The starting design is an antibody Fv set against a DUF433 domain-containing protein from Hyphomicrobiales. All structures and outcomes described here come from computation, and none has been measured in the laboratory.

Target: MGVDDVLSQDAAIMSGAVVFRGTRVPVSALFAYLGAGDSLDEFLLDFPTVEREQAETAIRLAGEDLERLVDKRAA

Starting design: VH: QVQLQQSGAELARPGASVKLSCKASGYVSKSYNINWVKQRTGQGLEWIGEILPYIGEIYYNEKFKGKATLTADKSSSTAYMQLSSLTSEDSAVYFCTRFNPIEPSNPDDPEYWGQGTLVTVSA VL: QAVVTQESALTTSPGETVTLTCRSSTGAVDADHFVNWVQEKPDHLFTGLIGGTSNRVPGVPARFSGSLIGDKAALTITGAQTEDEAIYFCALLAGIGLVFGGGTKLTVL

Backbone model:
């Protein structure tokens, strides 16, 4: 499941923020919650339009991208 | 149930600044924002801007950029609006309102209004 | 940019059904506008009525309902009461911010 399956961007939605596909919820909101020590369950309760699978996929993709950023610097 | 308590009336001279506060009490979703709205007598309502305190985002109506500065204190659930370089055109009642632009249909996060703060600018 | 238009004034009688409308200069008002309705009573007492086009705010009487009718948003008061005499504003979500209509003065005689 790739980024285009779980995220989208439209200038008419949240001023063009990257959001979970089919929602108005910025992906940054997930990481603001997790970074503050909140649980994924708490995030999903506050943003009920986001499906659990979307959020879990976004977390996995973010971790993979961080690893790729380190690999790029070493190259 | 959410209550929005705004600070008291302000009397200021032209060129001064004032800082208004809006304290939320009761259950408040972390996804909420605080909007600020201006009502001048006979002129309807104008949206000034909004702050999403937990996410850390701030948006302004272009008309109020440079006039209004929005801040928030997450620990006290208080939002602030500073109005700078005051003129007689800034004399109005200013409201904070809760509106959730991210989950705007969420029935658990309804719109509430503060009681308003009168700002009077006179020489 | 978007101009939101409401009837300037409407008159009704106790027990009657009255419908207030809200239209946008940019096109049809639809579910993606997430229309809010707010009531203003003297002195500057604002009460949210409807959010998300049709969701009644807790504590708001059941006689208030929000909907989309044709290309407009509507606030319907089924069985108007004398205490419903007030000014009613609609607001549309435009991107991230709100655009308010000019308000409808409802008189209940």
């Amino acid at each position: 499941m790739g980024v285009d399956d779980v995220l989208s961007q439209d200038a008419a939605i949240m001023s063009g923020a990257v959001v979970f596909r089919g929602t108005r919820v910025p992906v940054s909101a997930l990481f603001a919650y997790l970074g503050a020590g909140d649980s994924l369950d708490e995030f999903l309760l506050d943003f009920p339009t986001v499906e659990r699978e979307q959020a879990e996929t976004a977390i996995r993709l973010a971790g993979e991208d961080l690893e790729r950023l380190v690999d790029k610097r070493a190259a | 149930q959410v209550q929005l308590q705004q600070s008291g009336a302000e009397l200021a001279r032209p060129g001064a600044s004032v800082k208004l506060s809006c304290k939320a009490s009761g259950y408040v979703s972390k996804s909420y924002n605080i909007n600020w709205v201006k009502q001048r007598t006979g002129q309807g309502l104008e949206w000034i801007g909004e702050i999403l305190p937990y996410i850390g985002e701030i948006y302004y109506n272009e008309k109020f950029k440079g006039k209004a500065t929005l801040t928030a204190d997450k620990s006290s659930s208080t939002a602030y609006m500073q109005l700078s370089s005051l003129t007689s055109e800034d004399s109005a009642v200013y409201f904070c309102t809760r509106f959730n632009p991210i989950e705007p249909s969420n029935p658990d996060d309804p719109e509430y209004w503060g009681q308003g703060t009168l700002v009077t600018v006179s020489a | 940019q978007a101009v939101v238009t409401q009837e300037s004034a409407l008159t009704t009688s106790p027990g009657e059904t009255v419908t207030l409308t809200c239209r946008s200069s940019t096109g049809a008002v639809d579910a993606d506008h997430f229309v809010n309705w707010v009531q203003e009573k003297p002195d500057h007492l604002f009460t949210g009525l409807i959010g998300g086009t049709s969701n009644r705010v807790p504590g708001v009487p059941a006689r208030f309902s929000g909907s989309l009718i044709g290309d407009k948003a509507a606030l319907t008061i089924t069985g108007a009461q004398t205490e419903d005499e007030a000014i009613y504003f609609c607001a549309l979500l435009a991107g991230i911010g709100l655009v308010f209509g000019g308000g409808t003065k409802l008189t209940v005689l």

Numbering is sequential along each chain. The prefixes H: and L: mark the heavy and light chains, and target residues have none.

CDR-H3 lies across the target's loops, with H:I102 against M14, V25, P26 and F47, and H:E103 reaching F47, P48 and T49. To one side, H:K30 forms salt bridges with D38 and E42, while H:Y54 and H:I55 rest on the helical residues Y33 and A29. To the other, H:P104, L:F34 and L:L93 gather around R24. Each round mutates the incumbent, the best design so far, and is compared with it.

Round 1 makes H:E103M, and predicted affinity falls. The glutamate hydrogen-bonds to the side chain and backbone of T49, whereas methionine loses both T49 and P48 and touches only F47. A long nonpolar side chain seems a poor match for this partly polar edge.

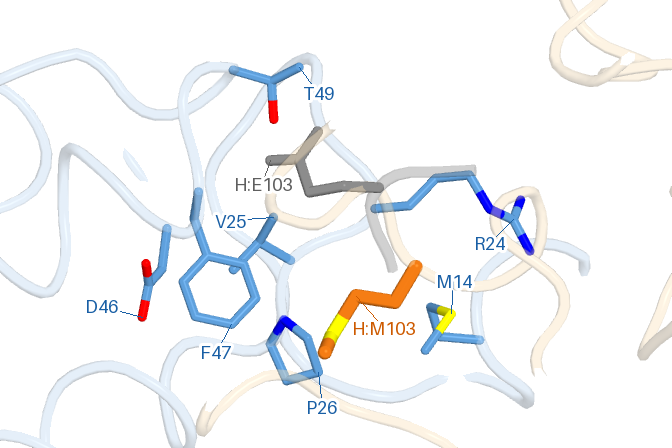
H:E103M near target F47 and T49, with the old side chain gray, the new one orange and target residues blue. Dashes in these pictures mark polar contacts in a single prediction; some don't hold up in repeat predictions, and the text doesn't count them.

Round 2 combines H:I102F, H:E103M and L:L93D, lowering predicted affinity. The phenylalanine gives up M14, and the methionine reaches only P48. In CDR-L3, aspartate turns a packing contact with R24 into a salt bridge, but the set as a whole still loses ground.

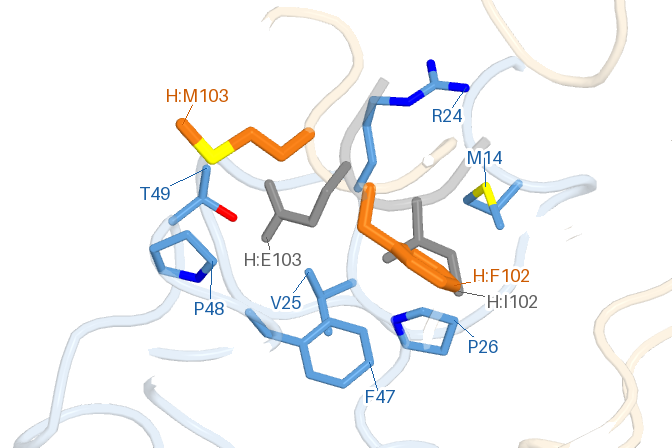
H:I102F and H:E103M beside target M14, V25, P26, F47 and P48.

With H:Y59F, H:E103L and L:L93F in round 3, predicted affinity falls sharply. The original residues graze S15, bond to T49 and lean on R24, respectively. The variant cannot be placed reliably on the target, so its contacts offer no explanation.

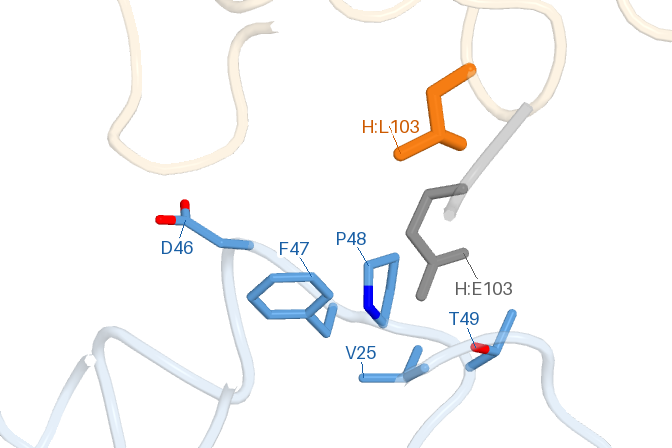
H:E103L near target F47, P48 and T49, with the variant laid onto the earlier design's pose.

Round 4 brings H:S29G, H:E103R and H:N106I, and predicted affinity drops. The arginine leaves the glutamate's site to bond with the backbone of D46, and the contacts of H:P101 and H:P104 with R24 disappear. Position H:29 stays clear of the target and H:106 only brushes it. A longer, oppositely charged residue at H:103 may unsettle the loop, though it is not tested alone.

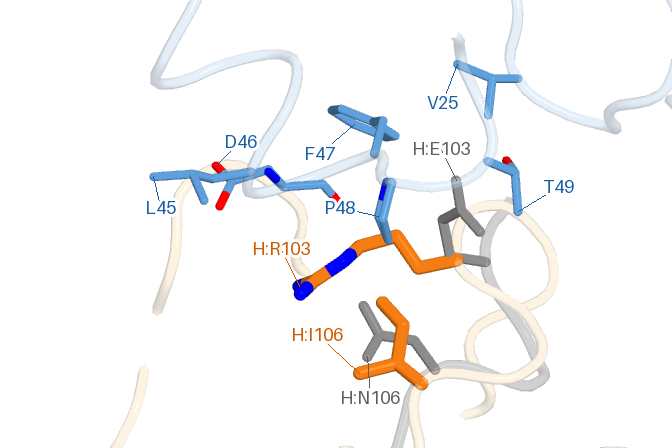
H:E103R and H:N106I near target D46, F47, P48 and T49.

In round 5, H:S29G, H:Y54A and H:E103D leave predicted affinity about level. Alanine still touches Y33 but loses the tyrosine's hydrogen bond to D38, and the shorter aspartate holds no lasting contact. New contacts, a backbone hydrogen bond between H:K30 and D46 and packing of H:P101 on M14, may compensate. The incumbent stays.

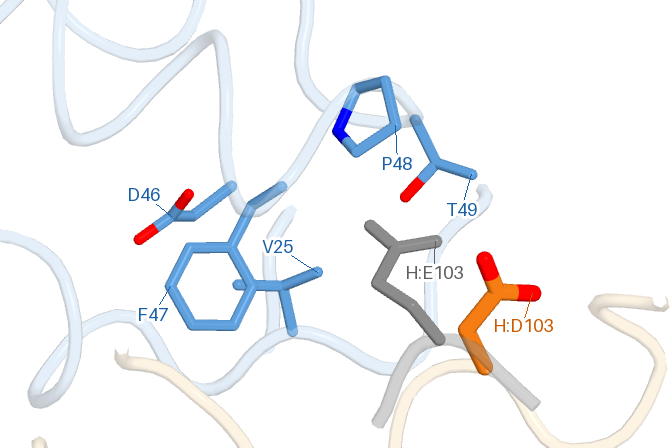
H:E103D near target F47, P48 and T49.

Round 6 tries H:E103L alone, and predicted affinity falls. Leucine abandons T49 for the hydrophobic patch of M14, V25, P26 and F47. H:I102 loses V25 and P26, and the backbone bond between H:P101 and R24 goes too. The leucine appears to compete with its neighbor for a surface that is already covered.

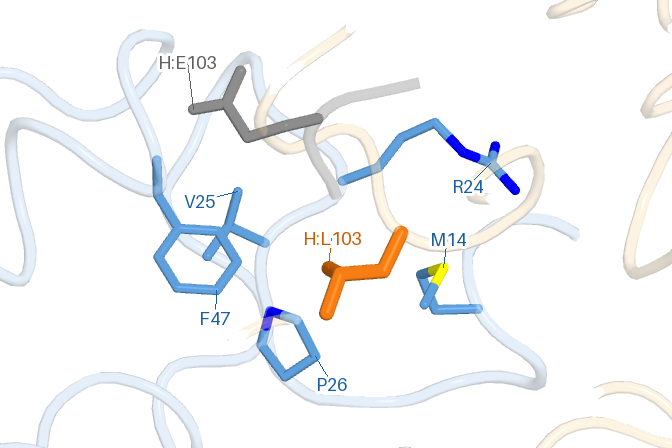
H:E103L at target M14, V25, P26 and F47, with the old binder laid onto the new pose.

H:S29E, H:Y59F and H:I102V make up round 7, in which predicted affinity declines. Position H:29 remains out of contact, the phenylalanine settles on M14 and S15, and valine keeps all the isoleucine's partners. The smaller valine may fill the patch less well, but the contacts show no clear cause.

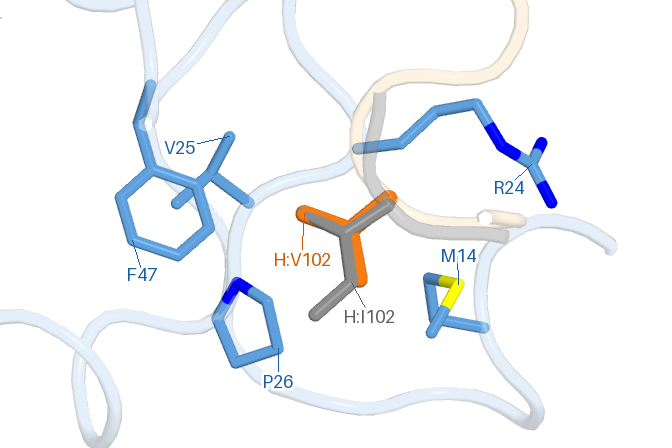
H:I102V against target M14, V25, P26 and F47.

Round 8 introduces H:S31N in CDR-H1, and predicted affinity rises. Asparagine lies against F47 just as serine does, while H:P101 gains contact with M14. A subtle reseating of the loops is plausible, since the new side chain finds no new partner. This variant becomes the incumbent.

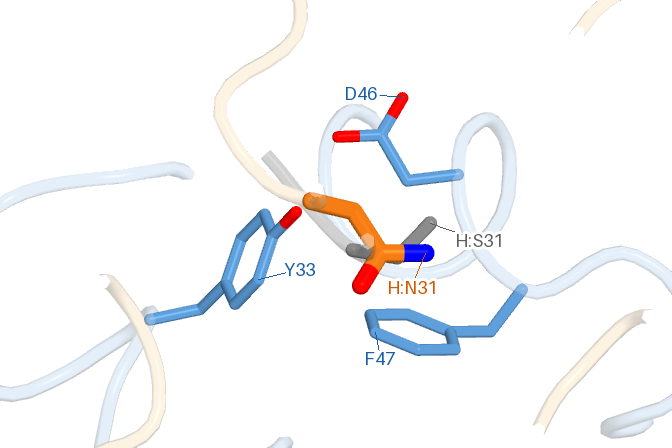
H:S31N near target Y33, D46 and F47.

H:I102M follows in round 9 and raises predicted affinity. Methionine covers the same M14, V25, P26 and F47, and its flexible, unbranched chain may follow that surface better than isoleucine can. Elsewhere, H:Y54 picks up A36 and L:I96 loosens from S15. The mutation is carried forward.

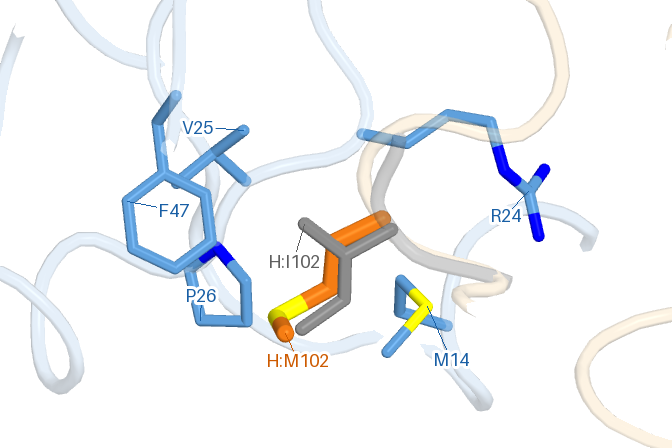
H:I102M against target M14, V25, P26 and F47.

Round 10 joins H:N31A, H:L52Y and H:P101S, and predicted affinity rises. Alanine keeps F47, adds D46 and forms a backbone hydrogen bond with Y33, perhaps because a small residue lets CDR-H1 come closer. The tyrosine only skims M14, as leucine does, and serine preserves the proline's M14 contact and backbone bond to R24. H:E57 also gains a hydrogen bond to S28, and H:Y54 packs against D38. The credit cannot be divided, and all three mutations enter the incumbent.

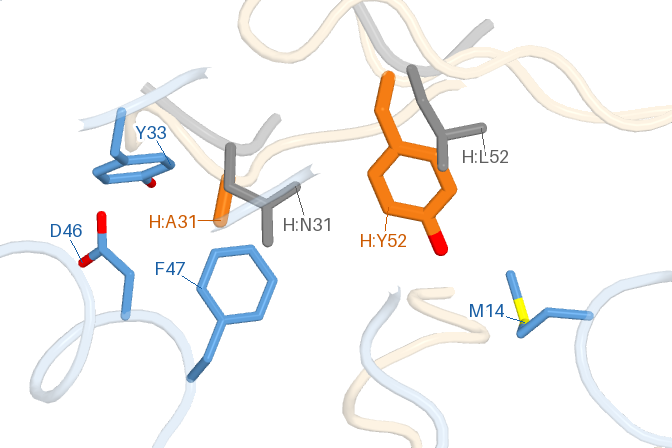
H:N31A and H:L52Y with target M14, Y33, D46 and F47.

For H:Y59F, H:M102E and H:E103L in round 11, the fall in predicted affinity is steep. The phenylalanine adds S15 to its M14 contact. Glutamate at H:102 leaves P26 and F47 for a salt bridge with R24 and a bond to the M14 backbone, while leucine moves from T49 onto the hydrophobic patch. The pose shifts, and H:A31 loses Y33 and D46. Reversing the order of nonpolar and charged residues probably forces the loop out of register.

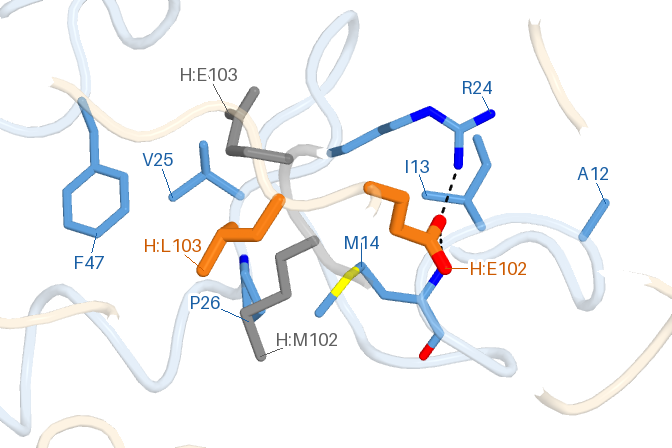
H:E103L and H:M102E near target M14, R24, V25 and F47, with the old binder laid onto the new pose.

Round 12 tests H:E103T, with little change in predicted affinity. Threonine touches only F47, so the hydrogen bonds to T49 are evidently dispensable in this background. Together with the aspartate variant, this suggests that a small polar residue is tolerated where larger nonpolar ones are not. The incumbent keeps its glutamate.

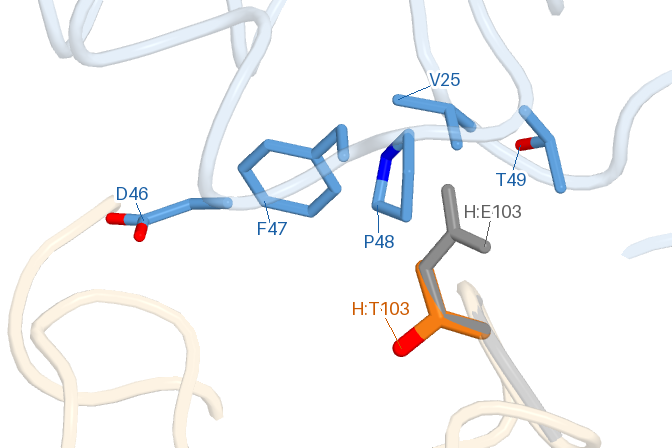
H:E103T near target F47, P48 and T49.

Predicted affinity falls with H:M102A, H:N106F and L:I96S in round 13. Alanine reaches only V25, where the incumbent's methionine covers M14, P26 and F47, and H:A31 loses Y33 and D46. The phenylalanine and serine make closer contact with P48 and S15, respectively. The underfilled hydrophobic patch is a likely cause, although the mutations are not separated.

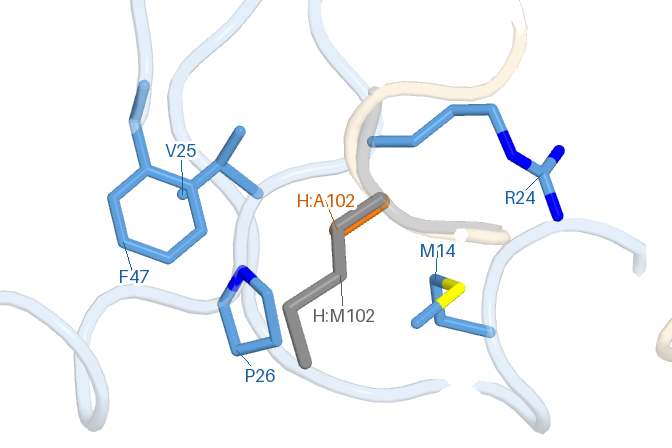
H:M102A facing target M14, V25, P26 and F47.

Round 14 makes L:F34Y in CDR-L1, and predicted affinity holds steady. Either ring lies against R24, and the added hydroxyl finds no partner on the target. The mutation is not kept.

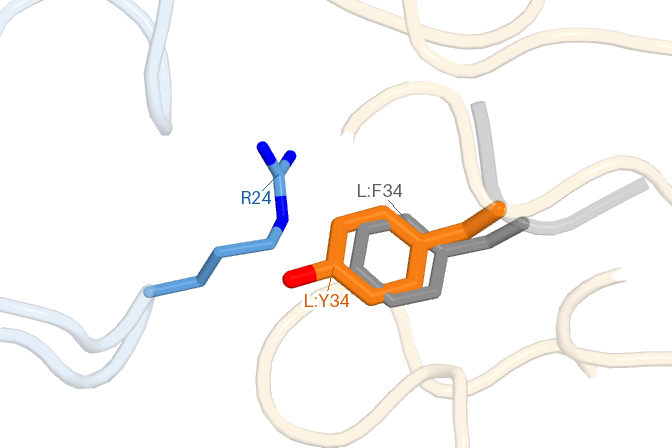
L:F34Y beside target R24.

L:F34I, in round 15, leaves predicted affinity much the same. Isoleucine loses the ring's contact with R24, while L:G95 gains a backbone hydrogen bond with M14 and H:K30 slips off Y33. Either the ring contributes little or these changes balance, and the incumbent stands.

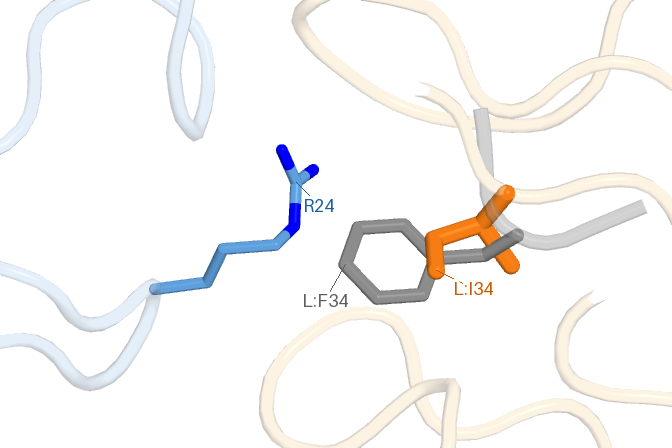
L:F34I near target R24.

In round 16, predicted affinity is essentially unmoved by L:I96T. Both residues merely graze S15, so polarity at this rim position seems to matter little. Isoleucine is retained.

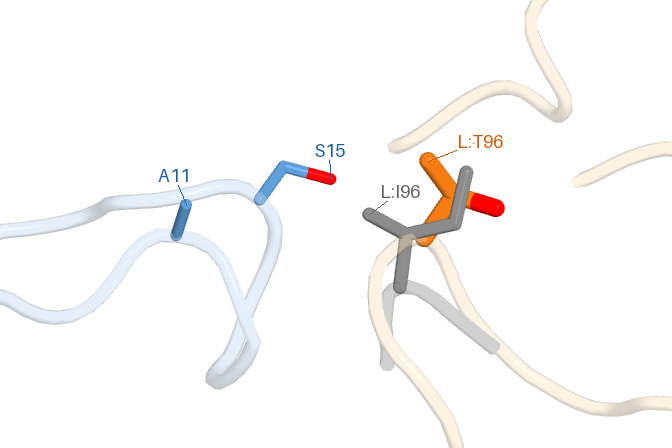
L:I96T near target A11 and S15.

Round 17 combines H:P104T, L:G95D and L:I96Q, and predicted affinity falls a long way. Threonine lies on F47 instead of the proline's R24, and H:E103 reaches over to T23 and R24. The aspartate presses on A12, which glycine only brushes, and glutamine loses touch with the target. H:A31 gives up Y33 and D46, and H:S101 gives up M14. Replacing a rigid proline and a compact glycine may reshape both loops, but no single mutation can be blamed.

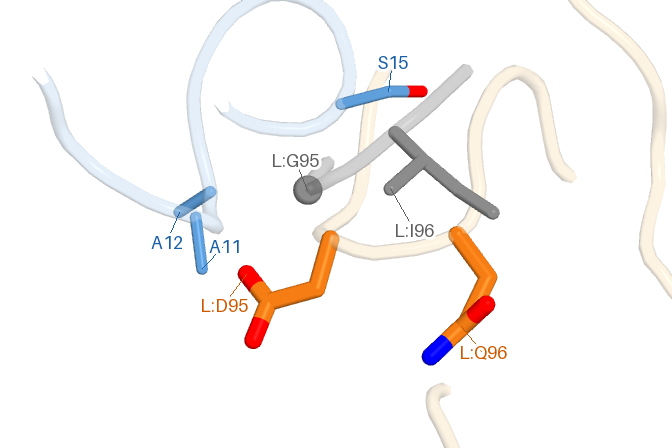
L:G95D and L:I96Q near target A11, A12 and S15.

The best design overall is the incumbent from round 10, which differs from the start by H:S31A, H:L52Y, H:P101S and H:I102M. Its predicted affinity is far above that of the starting design, and its interface is modelled with confidence.

Final design: VH: QVQLQQSGAELARPGASVKLSCKASGYVSKAYNINWVKQRTGQGLEWIGEIYPYIGEIYYNEKFKGKATLTADKSSSTAYMQLSSLTSEDSAVYFCTRFNSMEPSNPDDPEYWGQGTLVTVSA VL: QAVVTQESALTTSPGETVTLTCRSSTGAVDADHFVNWVQEKPDHLFTGLIGGTSNRVPGVPARFSGSLIGDKAALTITGAQTEDEAIYFCALLAGIGLVFGGGTKLTVL

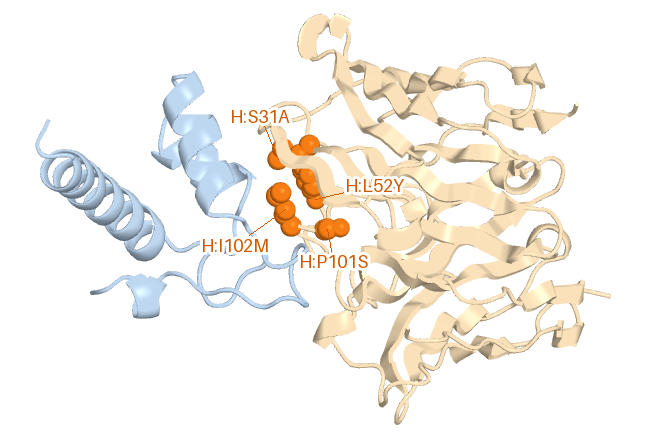
The whole final complex, with the target pale blue, the binder pale orange and the side chains that differ from the start as orange spheres.

The predictions favor a binder that covers the target's M14, P26 and F47 with a flexible hydrophobic side chain at H:102, where methionine does best. Variants carrying a smaller, aromatic or charged residue there all fare worse, though always alongside other mutations. At H:103 the preference is for glutamate facing T49, or a small polar substitute. Methionine and leucine are disfavored, as is the combination containing arginine.

On the helical side, the best model places a small residue at H:31, with its backbone bonded to Y33, and a positive charge at H:30 facing D38 and E42. H:Y54 and H:I55 pack on the helix, and H:E57 bonds to S28. R24 is held by the backbone of H:101 and by packing from H:P104 and the light chain, and neither variant that adds a salt bridge to it improves predicted affinity. L:34 and L:96 tolerate the single substitutions tried but gain nothing from them. The changes most worth avoiding are those that rearrange CDR-H3 or draw CDR-H1 away from Y33 and D46.